Tuning a nanobody against a LURP-one-related protein

An asparagine on one of the target's helices stands out at this site, flanked by acidic residues and close to a set of strands bearing isoleucines and glutamines. The target is a LURP-one-related family protein from Carnobacteriaceae, possibly just one domain of it, and the binder is a nanobody. The structures are computed, as is every verdict on whether a swap helps, hurts or leaves binding alone.

Target: MKLYIKEKRFSWRDQLIVRNEKDETVYTVKSERVSIGNKVHVYNQTNEIIVSIEEKKIGFSPKYVIYQQNEKIAEVKREKNLFGPDYDIEKINWKIKGNVEKDDYEIKEGFTEVASFKKKWFSYGDTFVLETKDENDAPLALGIVIAIWCLQIDEQDET

Starting nanobody: EVQLVESGGGLVQPGGSLRLSCTASGMDVSRAFMGWYRQAPGNQRELAATIFSSGSTIYADSVKGRFTISRDKNTVYLQMNSLKPEDTAVYYCHLYTVSSYGNYSNYWGQGTQVTVSS

Here is the predicted structure of the unmutated complex.
């Protein structure tokens, strides 16, 4: 499954449109800032929530919790290592590999690719492409990509 | 037509064990999400356990350490140990998939009664 996203900054009043390769809208992503932290919702075409991404305020390590079917499925956190910031997926056996800062990375389960996320260069603008090997993994993979963007935005706001 | 056939419910004393099973038919479930929900009288249906196609598992806090979800092809199992009266409920097998348009498709079994009483 291929999902296409044009880059827009998350804000209180902005939204992202996620399209398929036929240029049909699949999801609308809306951010919400509440007193307890940032929330992002991914809606389908009938305004049903497909995934939610919520900031976890407890503790000192910034985390975003991903909800799918109203259940807490995964958490994404930023970690520092020898080569700069790295991103960890918790609660499931998925790993991020590649260059997150360049928007060129994979999500893997052992040796198996679950998803790839790449920025494509076009003469009329940039488009992000999320490709999943199985459609069943698409909502969670999208949630992880959004969680990473939220973590990157939070880092900018702290500096 | 997708069908979920549950078995293994019954009456058990506190501290006892039961093993639920659910067999899916009518679709390829190798990449589907499968799990168990339960509903006590007067309550909303709540998650007990889910297993991902990857083999990763999620449990409700109320059952962690006592329940174990596992999967063999089309069949999902819930091993329930150290059962308490609070575990009394109808247990429903649940399966969901994501369509090519990114929507959930949810499927439910008929439910199997689990009763824990002295």
């Amino acid at each position: 499954m291929k999902l296409y996203i044009k880059e827009k900054r998350f804000s209180w009043r902005d939204q992202l449109i996620v399209r398929n390769e036929k240029d049909e809208t699949v999801y609308t992503v809306k951010s919400e800032r509440v007193s307890i932290g940032n929330k992002v919702h991914v809606y389908n075409q009938t305004n049903e929530i497909i995934v939610s991404i919520e900031e976890k305020k407890i503790g000192f390590s910034p985390k975003y919790v991903i909800y799918q079917q109203n259940e807490k499925i995964a958490e994404v956190k930023r970690e520092k290592n020898l080569f700069g910031p790295d991103y960890d997926i918790e609660k499931i056996n998925w790993k991020i590999k590649g260059n997150v800062e360049k928007d060129d990375y994979e999500i893997k389960e052992g040796f198996t690719e679950v998803a790839s996320f790449k920025k494509k260069w076009f003469s009329y603008g940039d488009t992000f492409v999320l490709e999943t090997k199985d459609e069943n993994d698409a909502p969670l993979a999208l949630g992880i990509v959004i969680a990473i963007w939220c973590l990157q935005i939070d880092e900018q706001d702290e500096t | 037509e997708v069908q979920l056939v549950e078995s293994g419910g019954g009456l058990v004393q506190p501290g006892g064990s039961l093993r639920l099973s659910c067999t899916a038919s009518g679709m390829d479930v190798s990449r589907a999400f499968m799990g168990w929900y339960r509903q006590a009288p007067g309550n909303q249906r709540e998650l007990a356990a889910t297993i991902f196609s990857s083999g990763s598992t999620i449990y409700a806090d109320s059952v962690k350490g006592r329940f174990t979800i596992s999967r063999d092809k089309n069949t999902v199992y819930l091993q329930m140990n150290s059962l308490k009266p609070e575990d009394t409920a109808v247990y429903y097998c649940h399966l969901y998939t994501v369509s090519s348009y990114g929507n959930y498709s949810n499927y439910w079994g008929q439910g199997t009664q689990v009763t824990v009483s002295s």

Numbering runs sequentially along each chain, with no antibody scheme. That asparagine is target N136, modelled against binder R31 and F33 in CDR1 and V98 in CDR3. Every swap is in the binder, and each variant is compared with the template, meaning the best design so far, initially the starting nanobody.

Y101F, in CDR3, gives a far poorer predicted binder. The tyrosine only grazes target M1, N20, E24 and V26, yet without its hydroxyl the variant has no reliable placement. Such light contacts don't explain the loss.

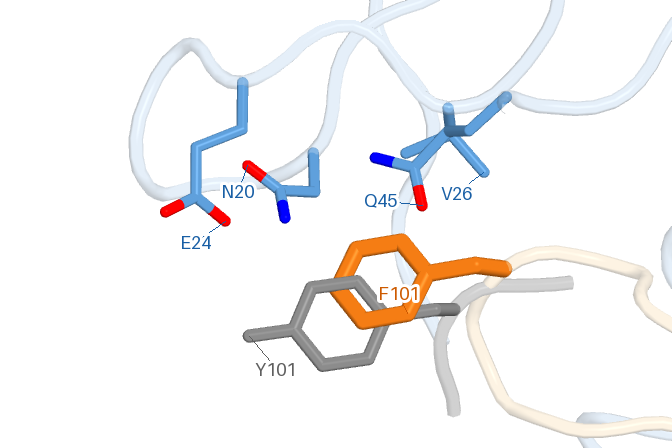
Y101F near target N20, E24 and V26, with the old side chain gray, the new one orange and target residues blue. Dashes in these pictures mark polar contacts in a single prediction; the text goes by what most predictions agree on, which may be fewer bonds.

V98M with Y104W, both in CDR3, comes out far behind in the prediction. V98 rests on target E135, N136 and P139, while Y104 lies against I50, Q68, Q69 and P139 and hydrogen bonds to the I50 backbone. Both replacements are larger and may fit badly, but the variant's pose is uncertain and neither can be singled out.

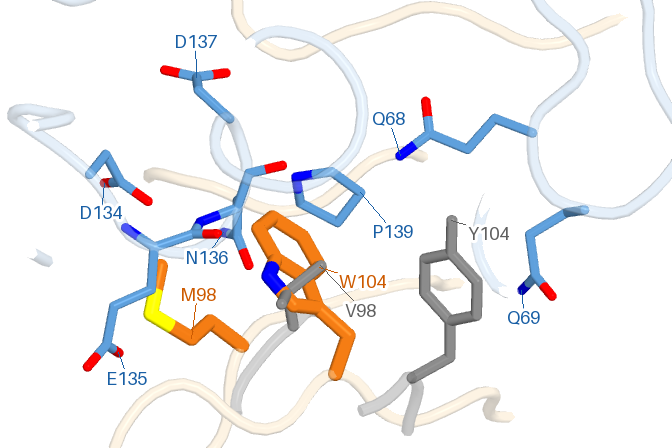
V98M and Y104W overlaid on the template pose, near target Q68, Q69, N136 and P139.

F52N in CDR2 plus Y101Q makes a much poorer predicted binder, with no dependable pose. F52 covers a hydrophobic patch of target I73, I92 and L140, which a small polar asparagine would plausibly serve badly. Position 101 has already proved sensitive, though, so either swap could be responsible.

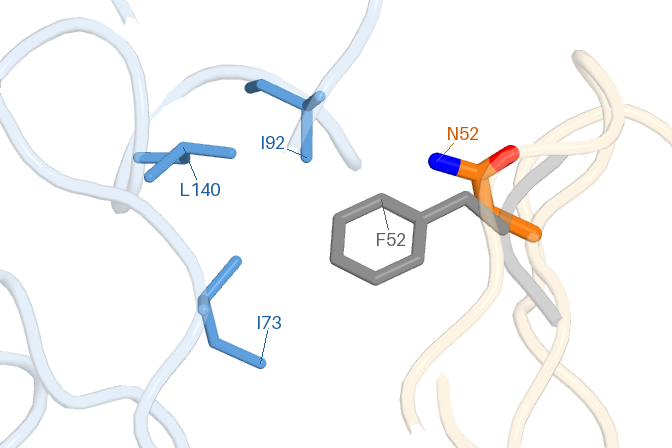
F52N overlaid on the template pose, beside target I73, I92 and L140.

With Y96R in CDR3, the prediction puts the variant far behind. The tyrosine lies against target Q69, and the arginine version doesn't settle into a clear position. A flat ring may support that glutamine better than a flexible, charged chain.

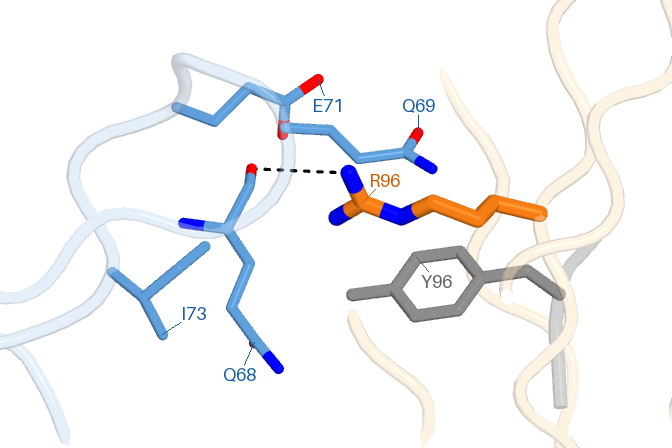
Y96R with target Q68, Q69, E71 and I73.

Pairing V98P with Y101I yields a far poorer predicted binder. V98 makes a backbone hydrogen bond to target N136, and proline both lacks an amide hydrogen and restricts the loop. That could matter, but the Y101 ring is gone too, and no trustworthy complex emerges to separate the effects.

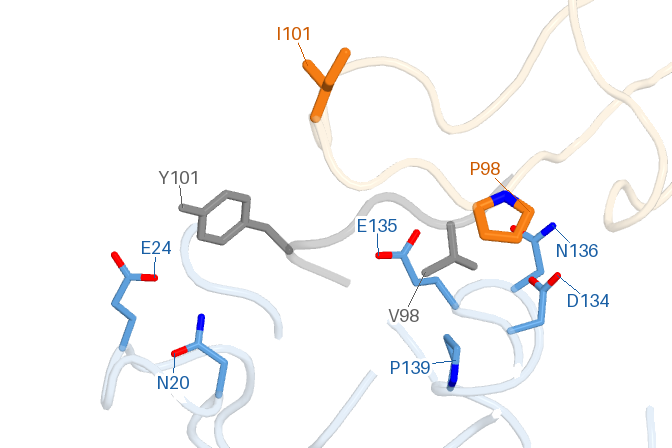
V98P and Y101I overlaid on the template pose, near target N20, E24, N136 and P139.

S54I in CDR2 together with Y96D falls far behind in the prediction. Isoleucine cannot reproduce the serine's hydrogen bond to target E109, and aspartate offers Q69 no ring to lean on. Either loss might account for the poorly defined complex.

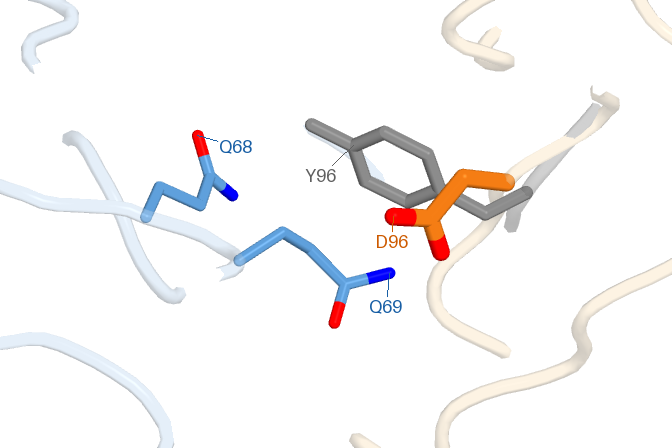
Y96D overlaid on the template pose, beside target Q68 and Q69.

R31S with the CDR3 swap S99K is a much poorer predicted binder. R31 forms salt bridges with target D134 and D137, which serine cannot, whereas S99 just brushes M1 and E135. The lysine evidently doesn't compensate and may do harm itself; the model cannot place the variant with any certainty.

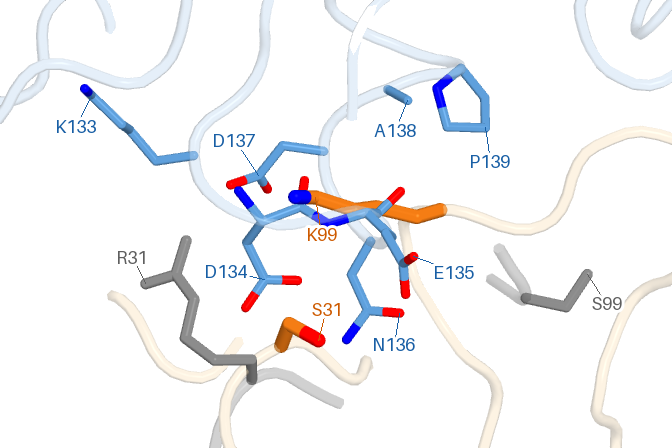
R31S and S99K overlaid on the template pose, along target D134, E135, N136 and D137.

Y96T combined with Y101F also ends up far behind in the prediction, its pose unresolved. Threonine removes the ring that meets target Q69, but Y101F is very costly alone, so this says little about the threonine.

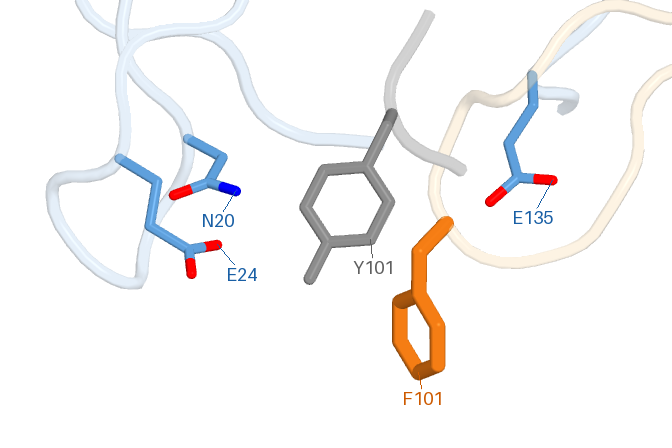
Y101F overlaid on the template pose, near target N20, E24 and E135.

N103H, in CDR3, is a far poorer predicted binder. The asparagine hydrogen bonds to target N44. Histidine can hydrogen bond too, but its bulk and geometry may be unsuitable here, a guess that the uncertain pose cannot confirm.

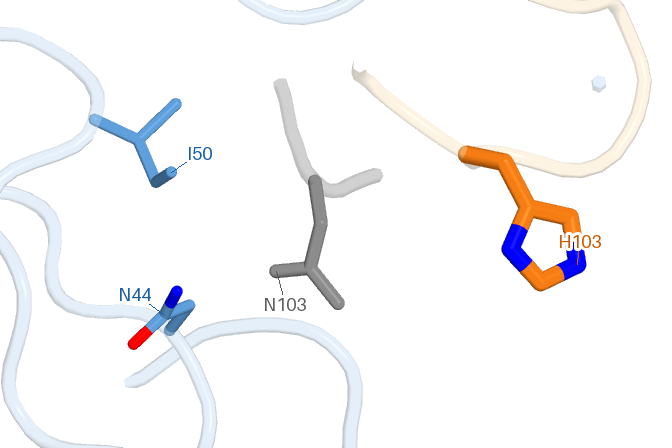
N103H overlaid on the template pose, beside target N44 and I50.

The prediction leaves S99R far behind. With the serine lightly touching target E135, an arginine might seem set for a salt bridge, yet no convincing complex forms. Neither long cation tried here has helped, perhaps because the loop has little room at this position.

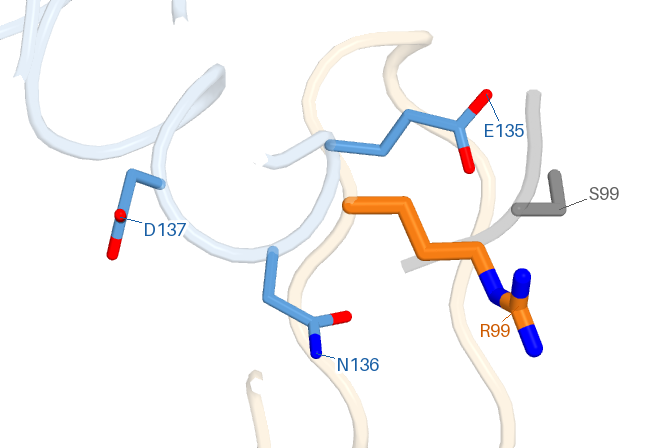
S99R overlaid on the template pose, near target E135, N136 and D137.

H94Y and G102V, both in CDR3, together make a much poorer predicted binder with no clear docking position. H94 hardly reaches target Q69, while G102 hydrogen bonds through its backbone to Y27. Glycine may allow a turn that valine resists, although the tyrosine's share is unknown.

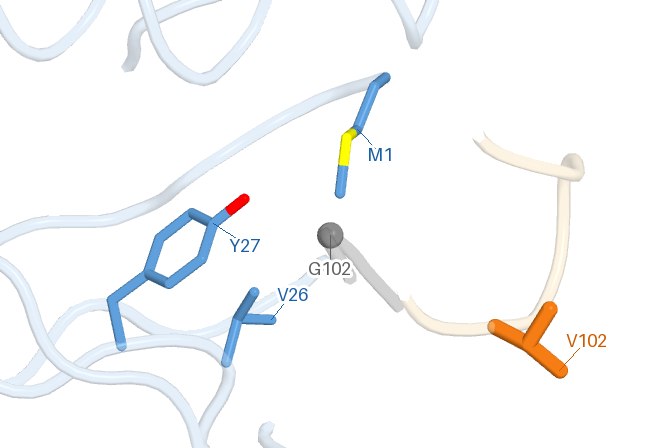
G102V overlaid on the template pose, beside target M1, V26 and Y27.

F52L is a better predicted binder and becomes the template. Where phenylalanine touches target I73, I92 and L140, leucine keeps only I92, so added contact at this position isn't the explanation. Possibly a smaller but still hydrophobic side chain lets CDR2 seat more comfortably. In the new model, nearby binder S54 hydrogen bonds to target N93 and rests on E109.

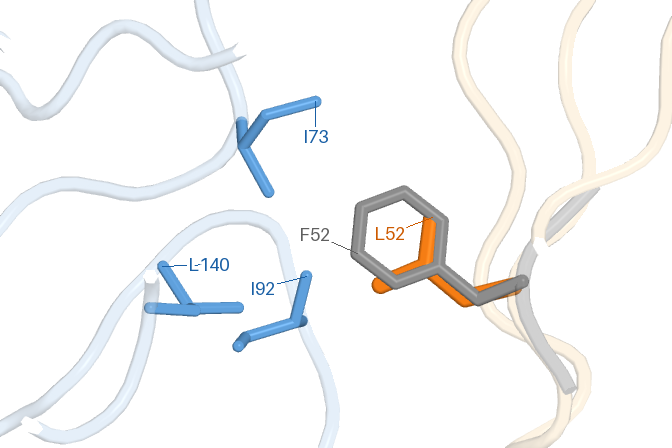
F52L with target I73, I92 and L140.

N106Q, in CDR3, comes out far behind this new template in the prediction. Glutamine keeps the hydrogen bond to target Q69 and even adds packing there, but distant binder S54 loses its packing on E109. The extra methylene may shift the whole nanobody, so a richer local contact need not mean a better interface.

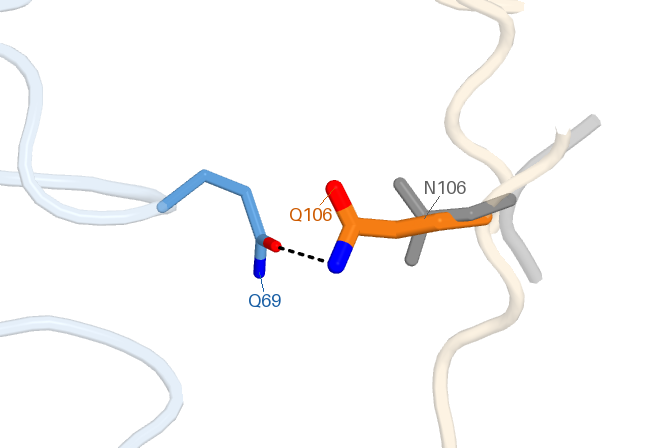
N106Q beside target Q69.

S54D produces a far poorer predicted binder, and its placement is unreliable. The serine fits against target N93 and E109. Aspartate is larger, lacks the donor hydroxyl and would put a negative charge beside that glutamate, all plausible liabilities.

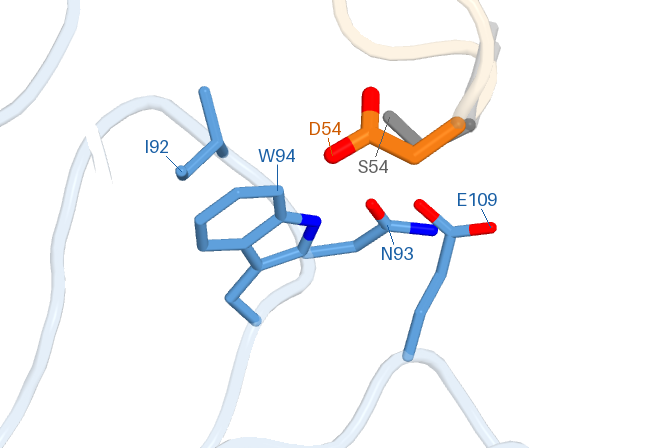
S54D overlaid on the template pose, among target I92, N93, W94 and E109.

G102P with Y104L trails far behind in the prediction. Proline would constrain the backbone that bonds to target Y27, and leucine cannot make the tyrosine's side-chain hydrogen bonds, in a spot where Y104 bonds to Q68 and the I50 backbone. With two swaps and an ambiguous pose, the cause stays open.

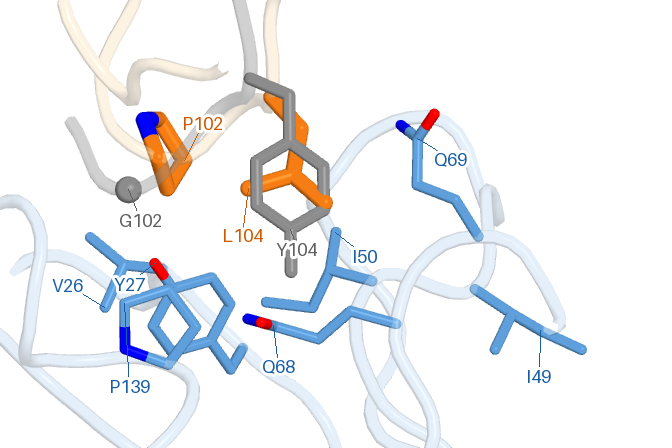
G102P and Y104L near target Y27, I50, Q68 and Q69.

S54T plus the CDR3 swap S100V is a much poorer predicted binder, again without a settled pose. Threonine keeps the hydroxyl but adds a methyl near target N93 and E109, and valine adds bulk where S100 skims M1 and E135. Position 54 may have room only for serine, though this pair doesn't isolate that.

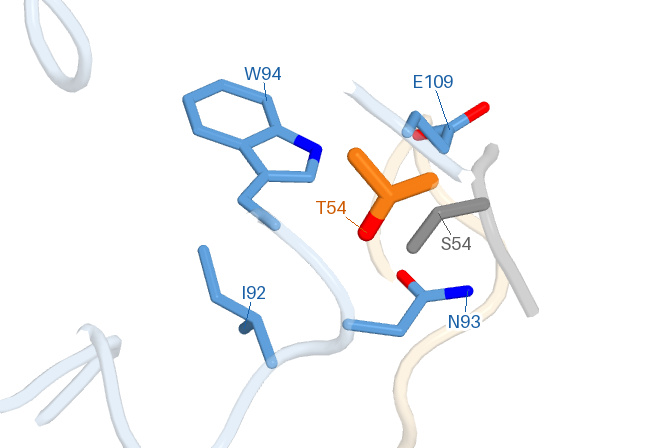
S54T overlaid on the template pose, among target I92, N93, W94 and E109.

F33Y with the CDR2 swap I58V comes out ahead in the prediction, and both are carried forward. In the template, F33 only grazes target Q68 and N136. Tyrosine packs against N136 and D137 and hydrogen bonds to the N136 backbone and to D137, so its hydroxyl seems well suited to this polar helix. V58 keeps the contact with target I73 and adds K91. Elsewhere, binder R31 trades salt bridges with E109 and D137 for one with D134, framework Y37 and L47 gain contacts with target E71, and binder S56 loses its packing on I92. The new hydrogen bonds are an appealing explanation, but the credit belongs to the pair.

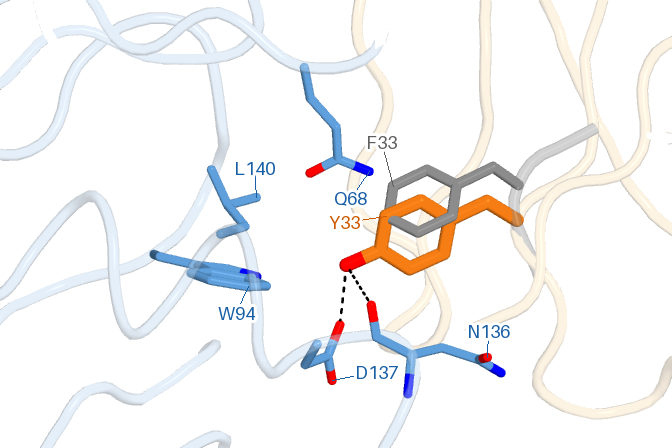
F33Y with target Q68, N136 and D137.

The best design overall carries F33Y, F52L and I58V. It is a far better predicted binder than the start, and its interface is modelled with confidence.

Final nanobody: EVQLVESGGGLVQPGGSLRLSCTASGMDVSRAYMGWYRQAPGNQRELAATILSSGSTVYADSVKGRFTISRDKNTVYLQMNSLKPEDTAVYYCHLYTVSSYGNYSNYWGQGTQVTVSS

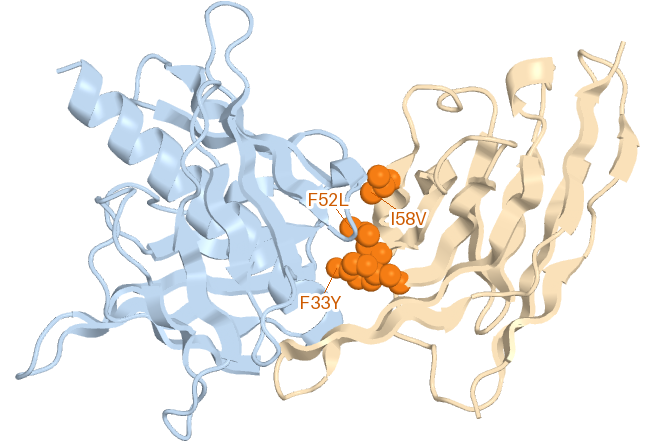
The final complex, target pale blue and binder pale orange, with side chains that differ from the start as orange spheres.

So what does this target want? At the helix around target N136, the predictions favor a positive R31 facing D134, a hydrogen-bonding Y33 reaching N136 and D137, and a compact V98 against E135, N136 and P139. On the CDR2 side they favor modest aliphatic side chains, L52 on target I92 and W94 and V58 on I73 and K91, with a small polar S54 bonding to W94 and E109. The framework contributes too, with binder Y37 and L47 on target E71 and D61 forming a salt bridge with K91.

In CDR3 the predictions favor the original residues: aromatic Y96 and Y104 around target Q68, Q69 and I50, G102 at Y27, short amides N103 and N106 bonding to N44 and Q69, and Y101 despite its faint contacts. Single swaps argue against an acid at 54, arginine at 96 or 99, phenylalanine at 101, histidine at 103 and glutamine at 106. Prolines and other added bulk in CDR3 also look risky, though that evidence comes only from paired swaps.